Mutational analysis of a minibinder against a DUF2199 domain-containing protein

The starting design was an 86-residue minibinder that laid its second helix against a DUF2199 domain-containing protein from Bacteroidota. All structures and outcomes described here were computed, and no affinity was measured.

Target sequence: MPLCFGNEYPAYYYAVPPDEREQRIEYGGSWCYVDEEHFFHRGRLTIPIIDYHEDLVFNVWTTISEDNFCLRMDLWEDPNRINQEPYFGWMQTDVPTYGKTISLKTIAIEQELGLIPEIKMIEENHPLTLDQENGITFEKATAIVNEIMKIQHGKS

Starting design: SLIEEIIEALEEIVEELQEEGQEVYDKYEAVKSMAEEEGGGPLREALEALAQRLKKEYNRYSIAIFKIRMVIKALEEILAILEGLQ

Structure prediction before any mutation:
Amino acid sequence: MPLCFGNEYPAYYYAVPPDEREQRIEYGGSWCYVDEEHFFHRGRLTIPIIDYHEDLVFNVWTTISEDNFCLRMDLWEDPNRINQEPYFGWMQTDVPTYGKTISLKTIAIEQELGLIPEIKMIEENHPLTLDQENGITFEKATAIVNEIMKIQHGKS
Amino acid sequence: SLIEEIIEALEEIVEELQEEGQEVYDKYEAVKSMAEEEGGGPLREALEALAQRLKKEYNRYSIAIFKIRMVIKALEEILAILEGLQ
């Protein structure tokens, strides 16, 4: 059963008209910025599965301030980056089955070199925050995965 | 090899950008310190605006350096592939 899902671009990417994207957007595998003004980075949102040995993972995009983006770039190959304070951001991915998740509050926590940051939801009382904090059962994880698979097959 | 020469040239550009960026960062730190010593009012606001412009200038160096480092990494990967073929 697949336990890792993700989108290729932040939501803001799609707000840029297609014929303007090449001129206005710079991007890599886990970073993106638009107009040298709006900055984004990819992170790993982990939801613990209480009664299973793997977790449910969403690869998501969040906003990041220009200053924090540049700090991440400066520390890109610095193993001590794991000691940085978390970076605040606004969610830029609609996480499937969790309703509207765009613009929810997040923090990004640096990981060892080669890994994208871990994303922690800090938006109070949202189902995604609660599931991440409390974990979910394998039964709920299976239901989520089945629903995501139905959406992907219905669109492809 | 040509690839090694390009990598060396790019590394020299990075070093030059790092030095220039450090000069801008030092000015930013100085202006920021001056702003923090002001209690409030128009002078503090002007110093904070200047500090913000200097930090934005520094950020341009930071981004440029990062992008060049990504090109260097790509060239190093190509070089390793070519050396493995021999």

On that helix, Ile63 and Phe66 covered a largely aromatic target patch. Binder Tyr58, Asn59 and Ser62 made hydrogen bonds nearby, while Lys55, Lys56, Lys67 and Lys73 formed salt bridges with acidic target residues. Each candidate carried binder mutations made on the running best, initially the starting design.

The modeled complex suggested that A9E+L43S+K56R+K73S loosened binding. Binder Arg56 and Ser73 lost the lysines' salt bridges to target Glu66 and Glu77, while positions 9 and 43 stayed off the interface. The missing charge pairs may explain the decline, although serine could also have destabilized the helix.

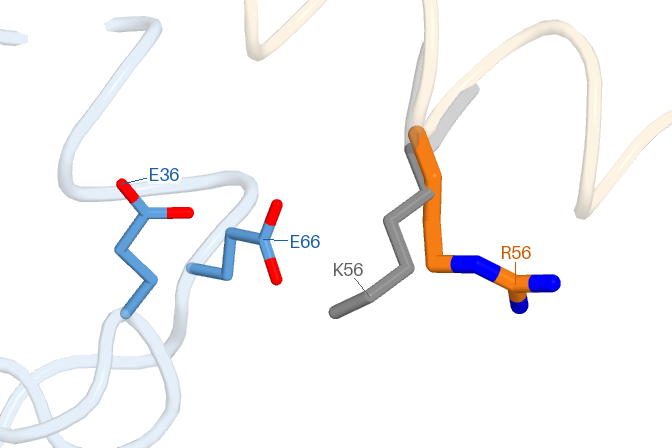
K56R is shown with target Glu36 and Glu66, with the old side chain gray, the new one orange and target residues blue. Only one of the repeated predictions is pictured each time, with dashes for its possible hydrogen bonds; the discussion ignores those that don't recur across predictions.

When K55R+Y58K+N59Q+K73A was introduced, the predicted complex was far weaker, with no reliable pose. Binder Asn59 had hydrogen-bonded to target Glu66 and Asp67, a fit the longer glutamine might spoil, but three other contacting residues changed too.

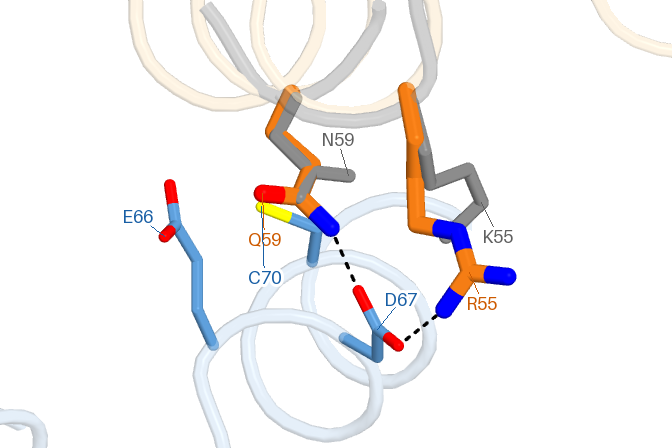
N59Q and K55R are shown with target Glu66, Asp67 and Cys70.

With K56G+I63L+F66L+K67L, the binder was predicted to hold the target far less firmly and could not be placed with confidence. The mutations removed the lysines paired with target Glu66 and Glu26 and reshaped both main hydrophobic contacts, either of which could have been responsible.

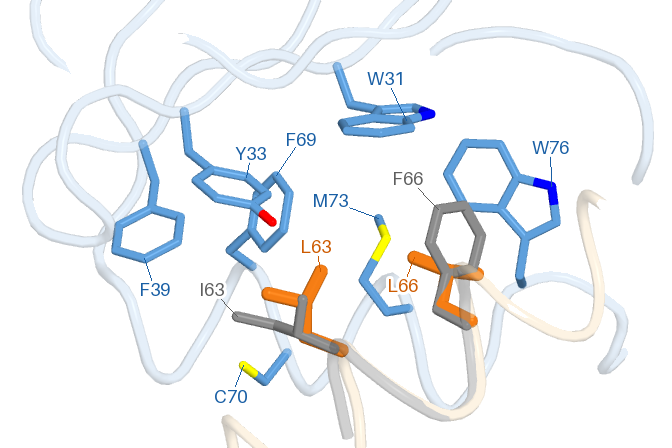
I63L and F66L are overlaid on the earlier pose beside target Trp31, Tyr33, Phe39 and Met73.

Candidate Y58H+S62Y was predicted to bind far more loosely. Binder Tyr58 and Ser62 had both hydrogen-bonded to target Asp74. His58 made no lasting contact, and Tyr62 merely rested against target Cys70 and Asp74, suggesting that bulk could not replace those bonds.

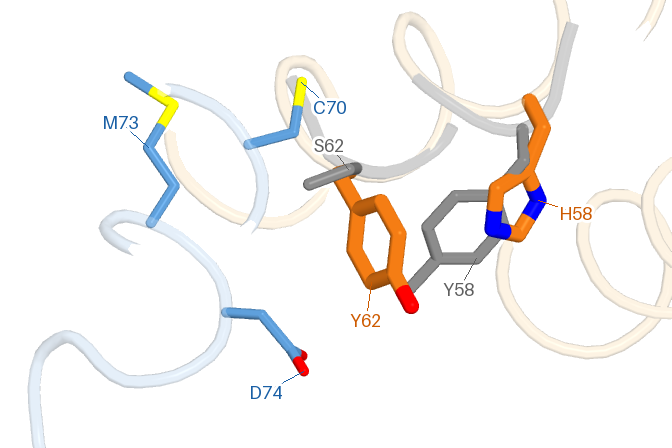
S62Y and Y58H are shown with target Cys70, Met73 and Asp74.

Modeling suggested that L43I+R44Y+Y58K+K73S tightened binding, and it became the running best. Binder Lys58 replaced a hydrogen bond to target Asp74 with a salt bridge, a plausible source of the gain because positions 43 and 44 lay off the interface. The gain came despite the loss of salt bridges from binder positions 55 and 73 and of Ser62's bond to the target backbone.

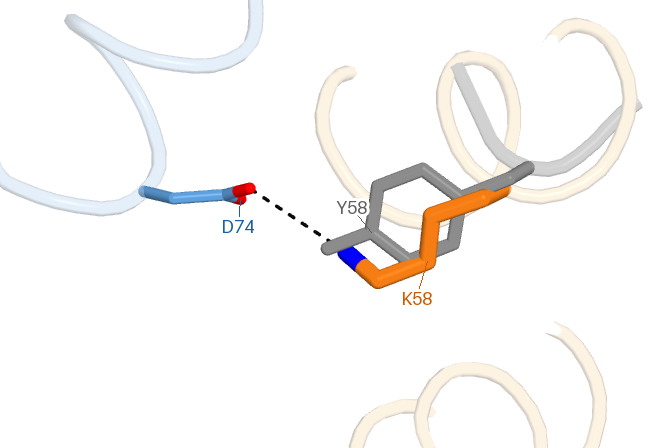
Y58K is shown with target Asp74.

When K55R+F66K was introduced, the computed complex was weaker. Binder Arg55 gained a salt bridge to target Asp67, but Lys66 lost the phenylalanine's contact with target Trp31. Placing a charge against target Met73 and Trp76 probably cost more than the new contacts returned.

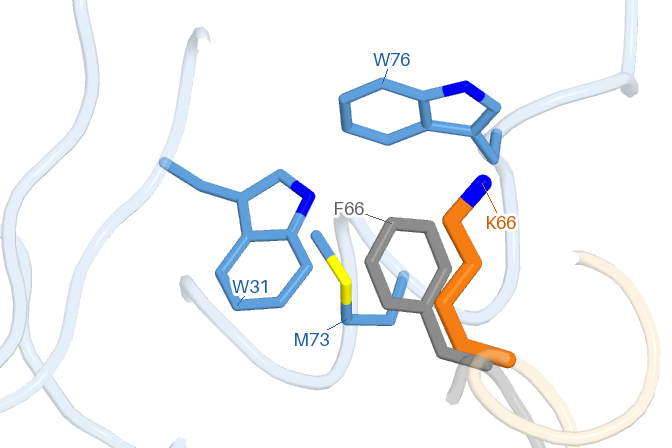
F66K is shown with target Trp31, Met73 and Trp76.

With K56A+N59Y+I63V+M70W, the modeled binder held the target far less firmly, and its placement was uncertain. It gave up Lys56's salt bridge and Asn59's hydrogen-bonding amide, shortened Ile63 and added two large rings, so no single cause could be assigned.

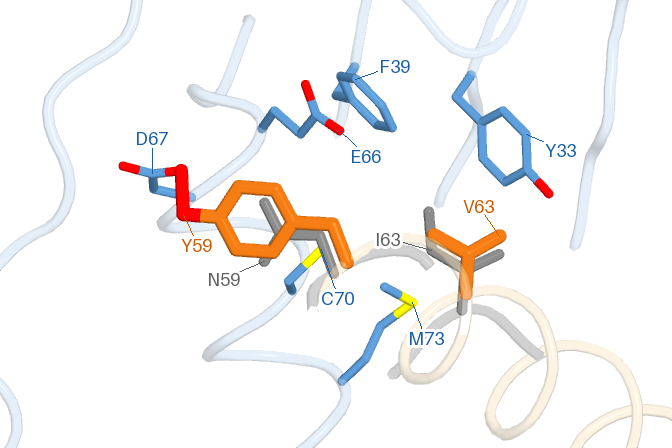
N59Y and I63V are shown with target Phe39, Glu66, Asp67 and Cys70.

Candidate E23K+K55Q+E57A+F66V was predicted to bind more tightly and was carried forward. Binder Val66 kept contact with target Trp31 and Met73 but not Trp76, Gln55 still lay against target Asp67, and positions 23 and 57 made no steady contact. The binder shifted, bringing its Ile63 onto target Phe69 and forming salt bridges from Lys56 to target Asp67 and Lys67 to target Glu36. The smaller valine may have allowed this reseating.

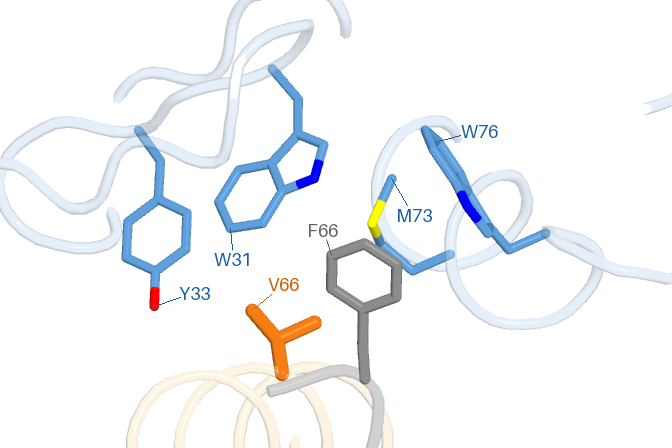
F66V is shown with target Trp31, Tyr33, Met73 and Trp76.

The model suggested that K56I+S62Y greatly loosened binding, leaving no dependable pose. Isoleucine could not keep the salt bridge to target Asp67, and tyrosine again seemed too large for serine's place beside target Cys70 and Asp74.

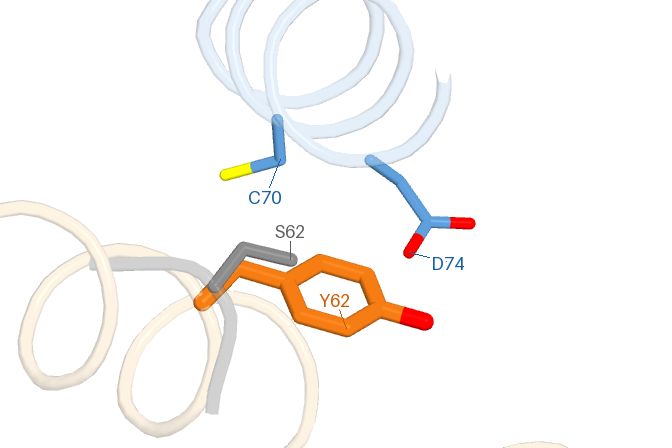
S62Y is shown with target Cys70 and Asp74.

When Q55N+I63S was introduced, the predicted complex was far weaker and its geometry unresolved. Binder Ile63 had nestled against target Phe39, Phe69 and Cys70. A small, polar serine would probably leave that nonpolar surface poorly covered, though shortening residue 55 may have contributed.

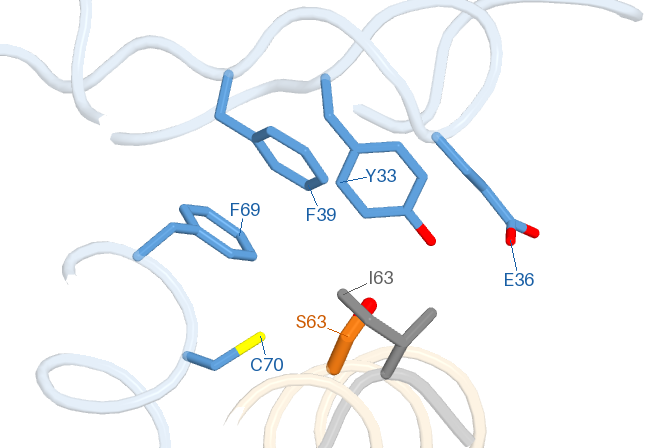
I63S is overlaid on the earlier pose beside target Phe39, Phe69 and Cys70.

With Q55T+N59R+K67L+M70L, the binder was expected to hold the target far less firmly, and no credible arrangement emerged. Arginine may have been too long to reproduce Asn59's hydrogen bonds despite the acidic surroundings, and binder Leu67 could not pair with target Glu36.

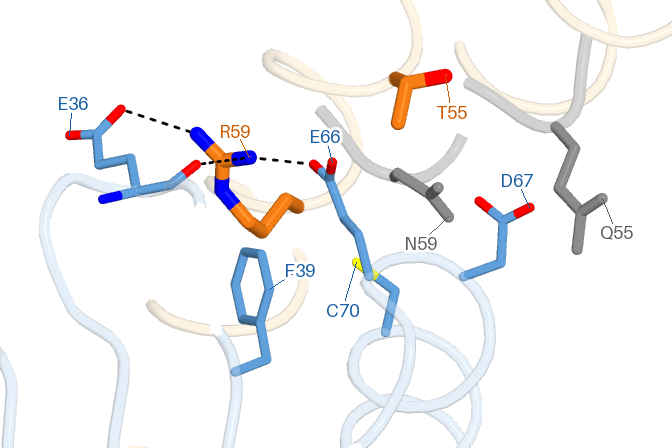
N59R and Q55T are shown with target Glu66, Asp67 and Cys70.

Candidate K58L+K67N was computed to bind far more loosely and lacked a trustworthy pose. Both mutations removed positive charges, which suggested that one or both salt bridges, to target Asp74 and Glu36, helped anchor the helix.

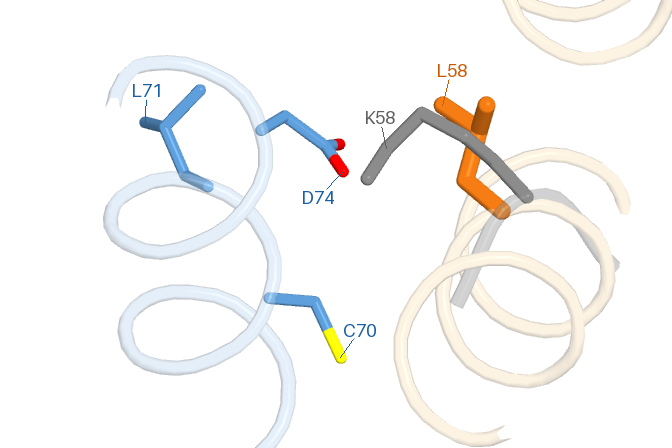
K58L is overlaid on the earlier pose beside target Cys70, Leu71 and Asp74.

The modeled complex suggested that Q55K+V66F, which restored two starting residues, greatly loosened binding. Binder Phe66 regained target Trp76, but Ile63 left target Phe69 and Lys56 lost its bridge to target Asp67. This tied the earlier gain to Gln55, Val66 or both, and fitted the idea that the larger ring hindered the shifted seating.

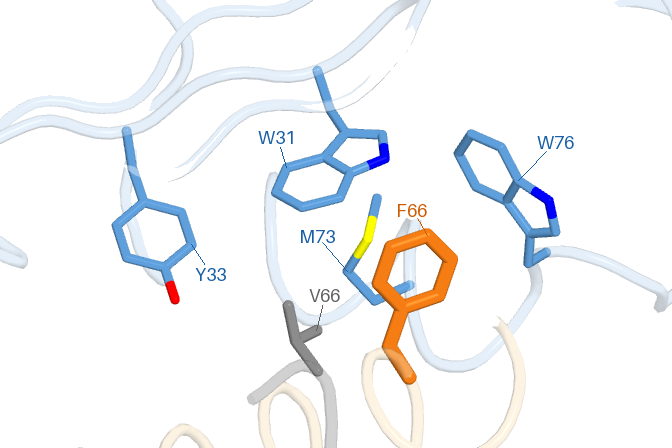
V66F is shown with target Trp31, Tyr33, Met73 and Trp76.

When Q55M+N59Y+K67N+M70Q was introduced, the computed complex was far weaker, with no well-defined placement. Replacing binder Asn59 and Lys67 probably disrupted their polar contacts, and Gln70 offered target Trp31 a less hydrophobic partner than methionine had.

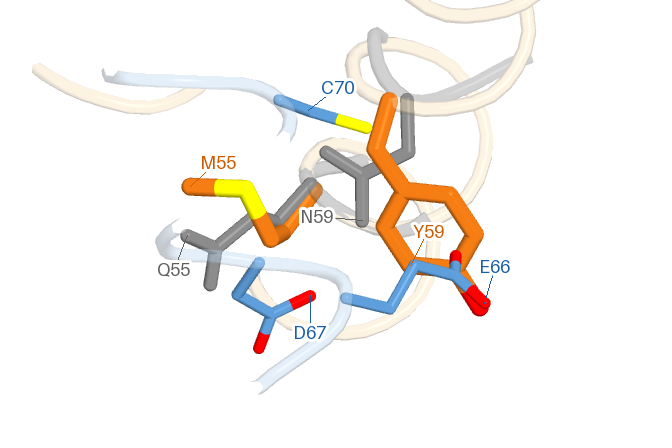
N59Y and Q55M are overlaid on the earlier pose beside target Glu66, Asp67 and Cys70.

With E29L+Q55M, the binder was predicted to hold the target more firmly, and it became the running best. Binder Met55 lay against target Asp67 as glutamine had, and Leu29 made no steady contact, so neither directly explained the gain. Elsewhere, binder Tyr25 reached target Leu71 and binder Gln52 hydrogen-bonded to target Asp67, suggesting an indirect effect.

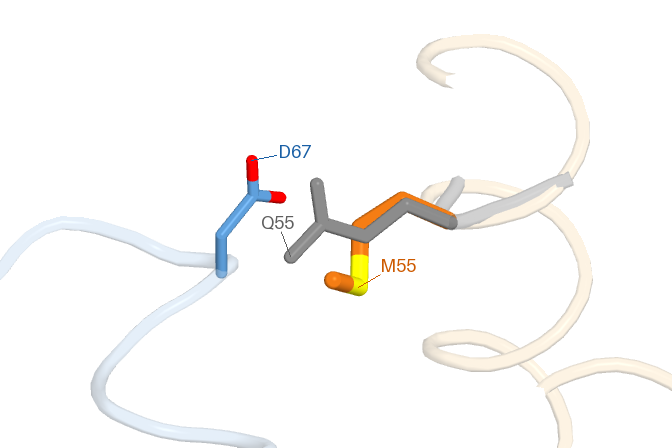
Q55M is shown with target Asp67.

Candidate N59R+I63V+K67Y+M70Q was predicted to bind far more loosely and could not be reliably positioned. It altered the hydrogen bonding at binder position 59, the salt bridge at 67 and the packing at 63 and 70 together, so their contributions could not be separated.

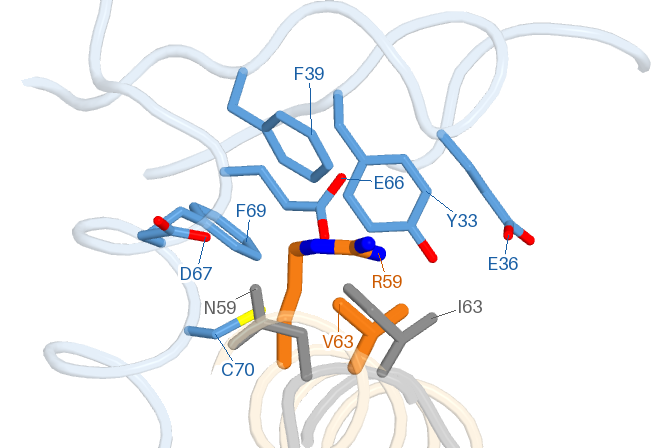
N59R and I63V are overlaid on the earlier pose beside target Phe39, Glu66, Asp67 and Phe69.

The best design overall combined L43I+R44Y+Y58K+K73S, E23K+K55Q+E57A+F66V and E29L+Q55M. Its interface was modeled with confidence, and its predicted binding was far stronger than that of the starting design.

Final design: SLIEEIIEALEEIVEELQEEGQKVYDKYLAVKSMAEEEGGGPIYEALEALAQRLMKAKNRYSIAIVKIRMVISALEEILAILEGLQ

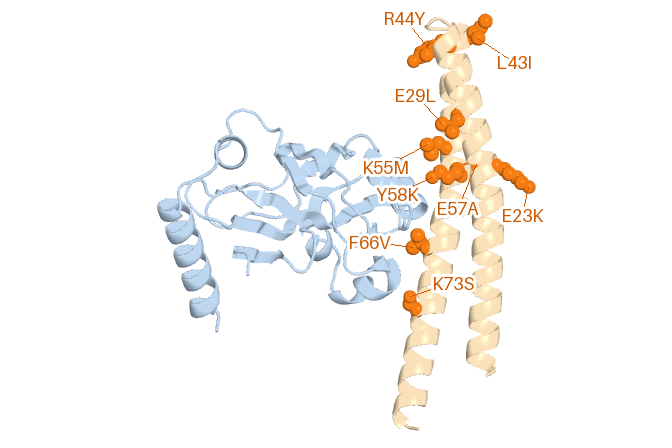
The final complex is shown with the target pale blue, the binder pale orange and side chains that differ from the start as orange spheres.

For this target, the predictions favored a helix with compact hydrophobic contacts flanked by positive charges. Binder Ile63 covered target Phe39, Phe69 and Cys70, while the small Val66 met target Trp31 and Met73, with binder Met70 also on Trp31. Binder Lys56 paired with target Glu66 and Asp67, Lys58 with target Asp74, and Lys67 with target Glu36. Short polar side chains, Asn59 and Ser62, supplied the binder's central hydrogen bonds, and its Tyr25, Gln52 and uncharged Met55 extended the edge. The predictions disfavored larger residues at binder positions 59 and 62, substitutes for Ile63, lysine or a return to phenylalanine at 66, and loss of the three paired lysines, although each preference was inferred from mutations made in combination.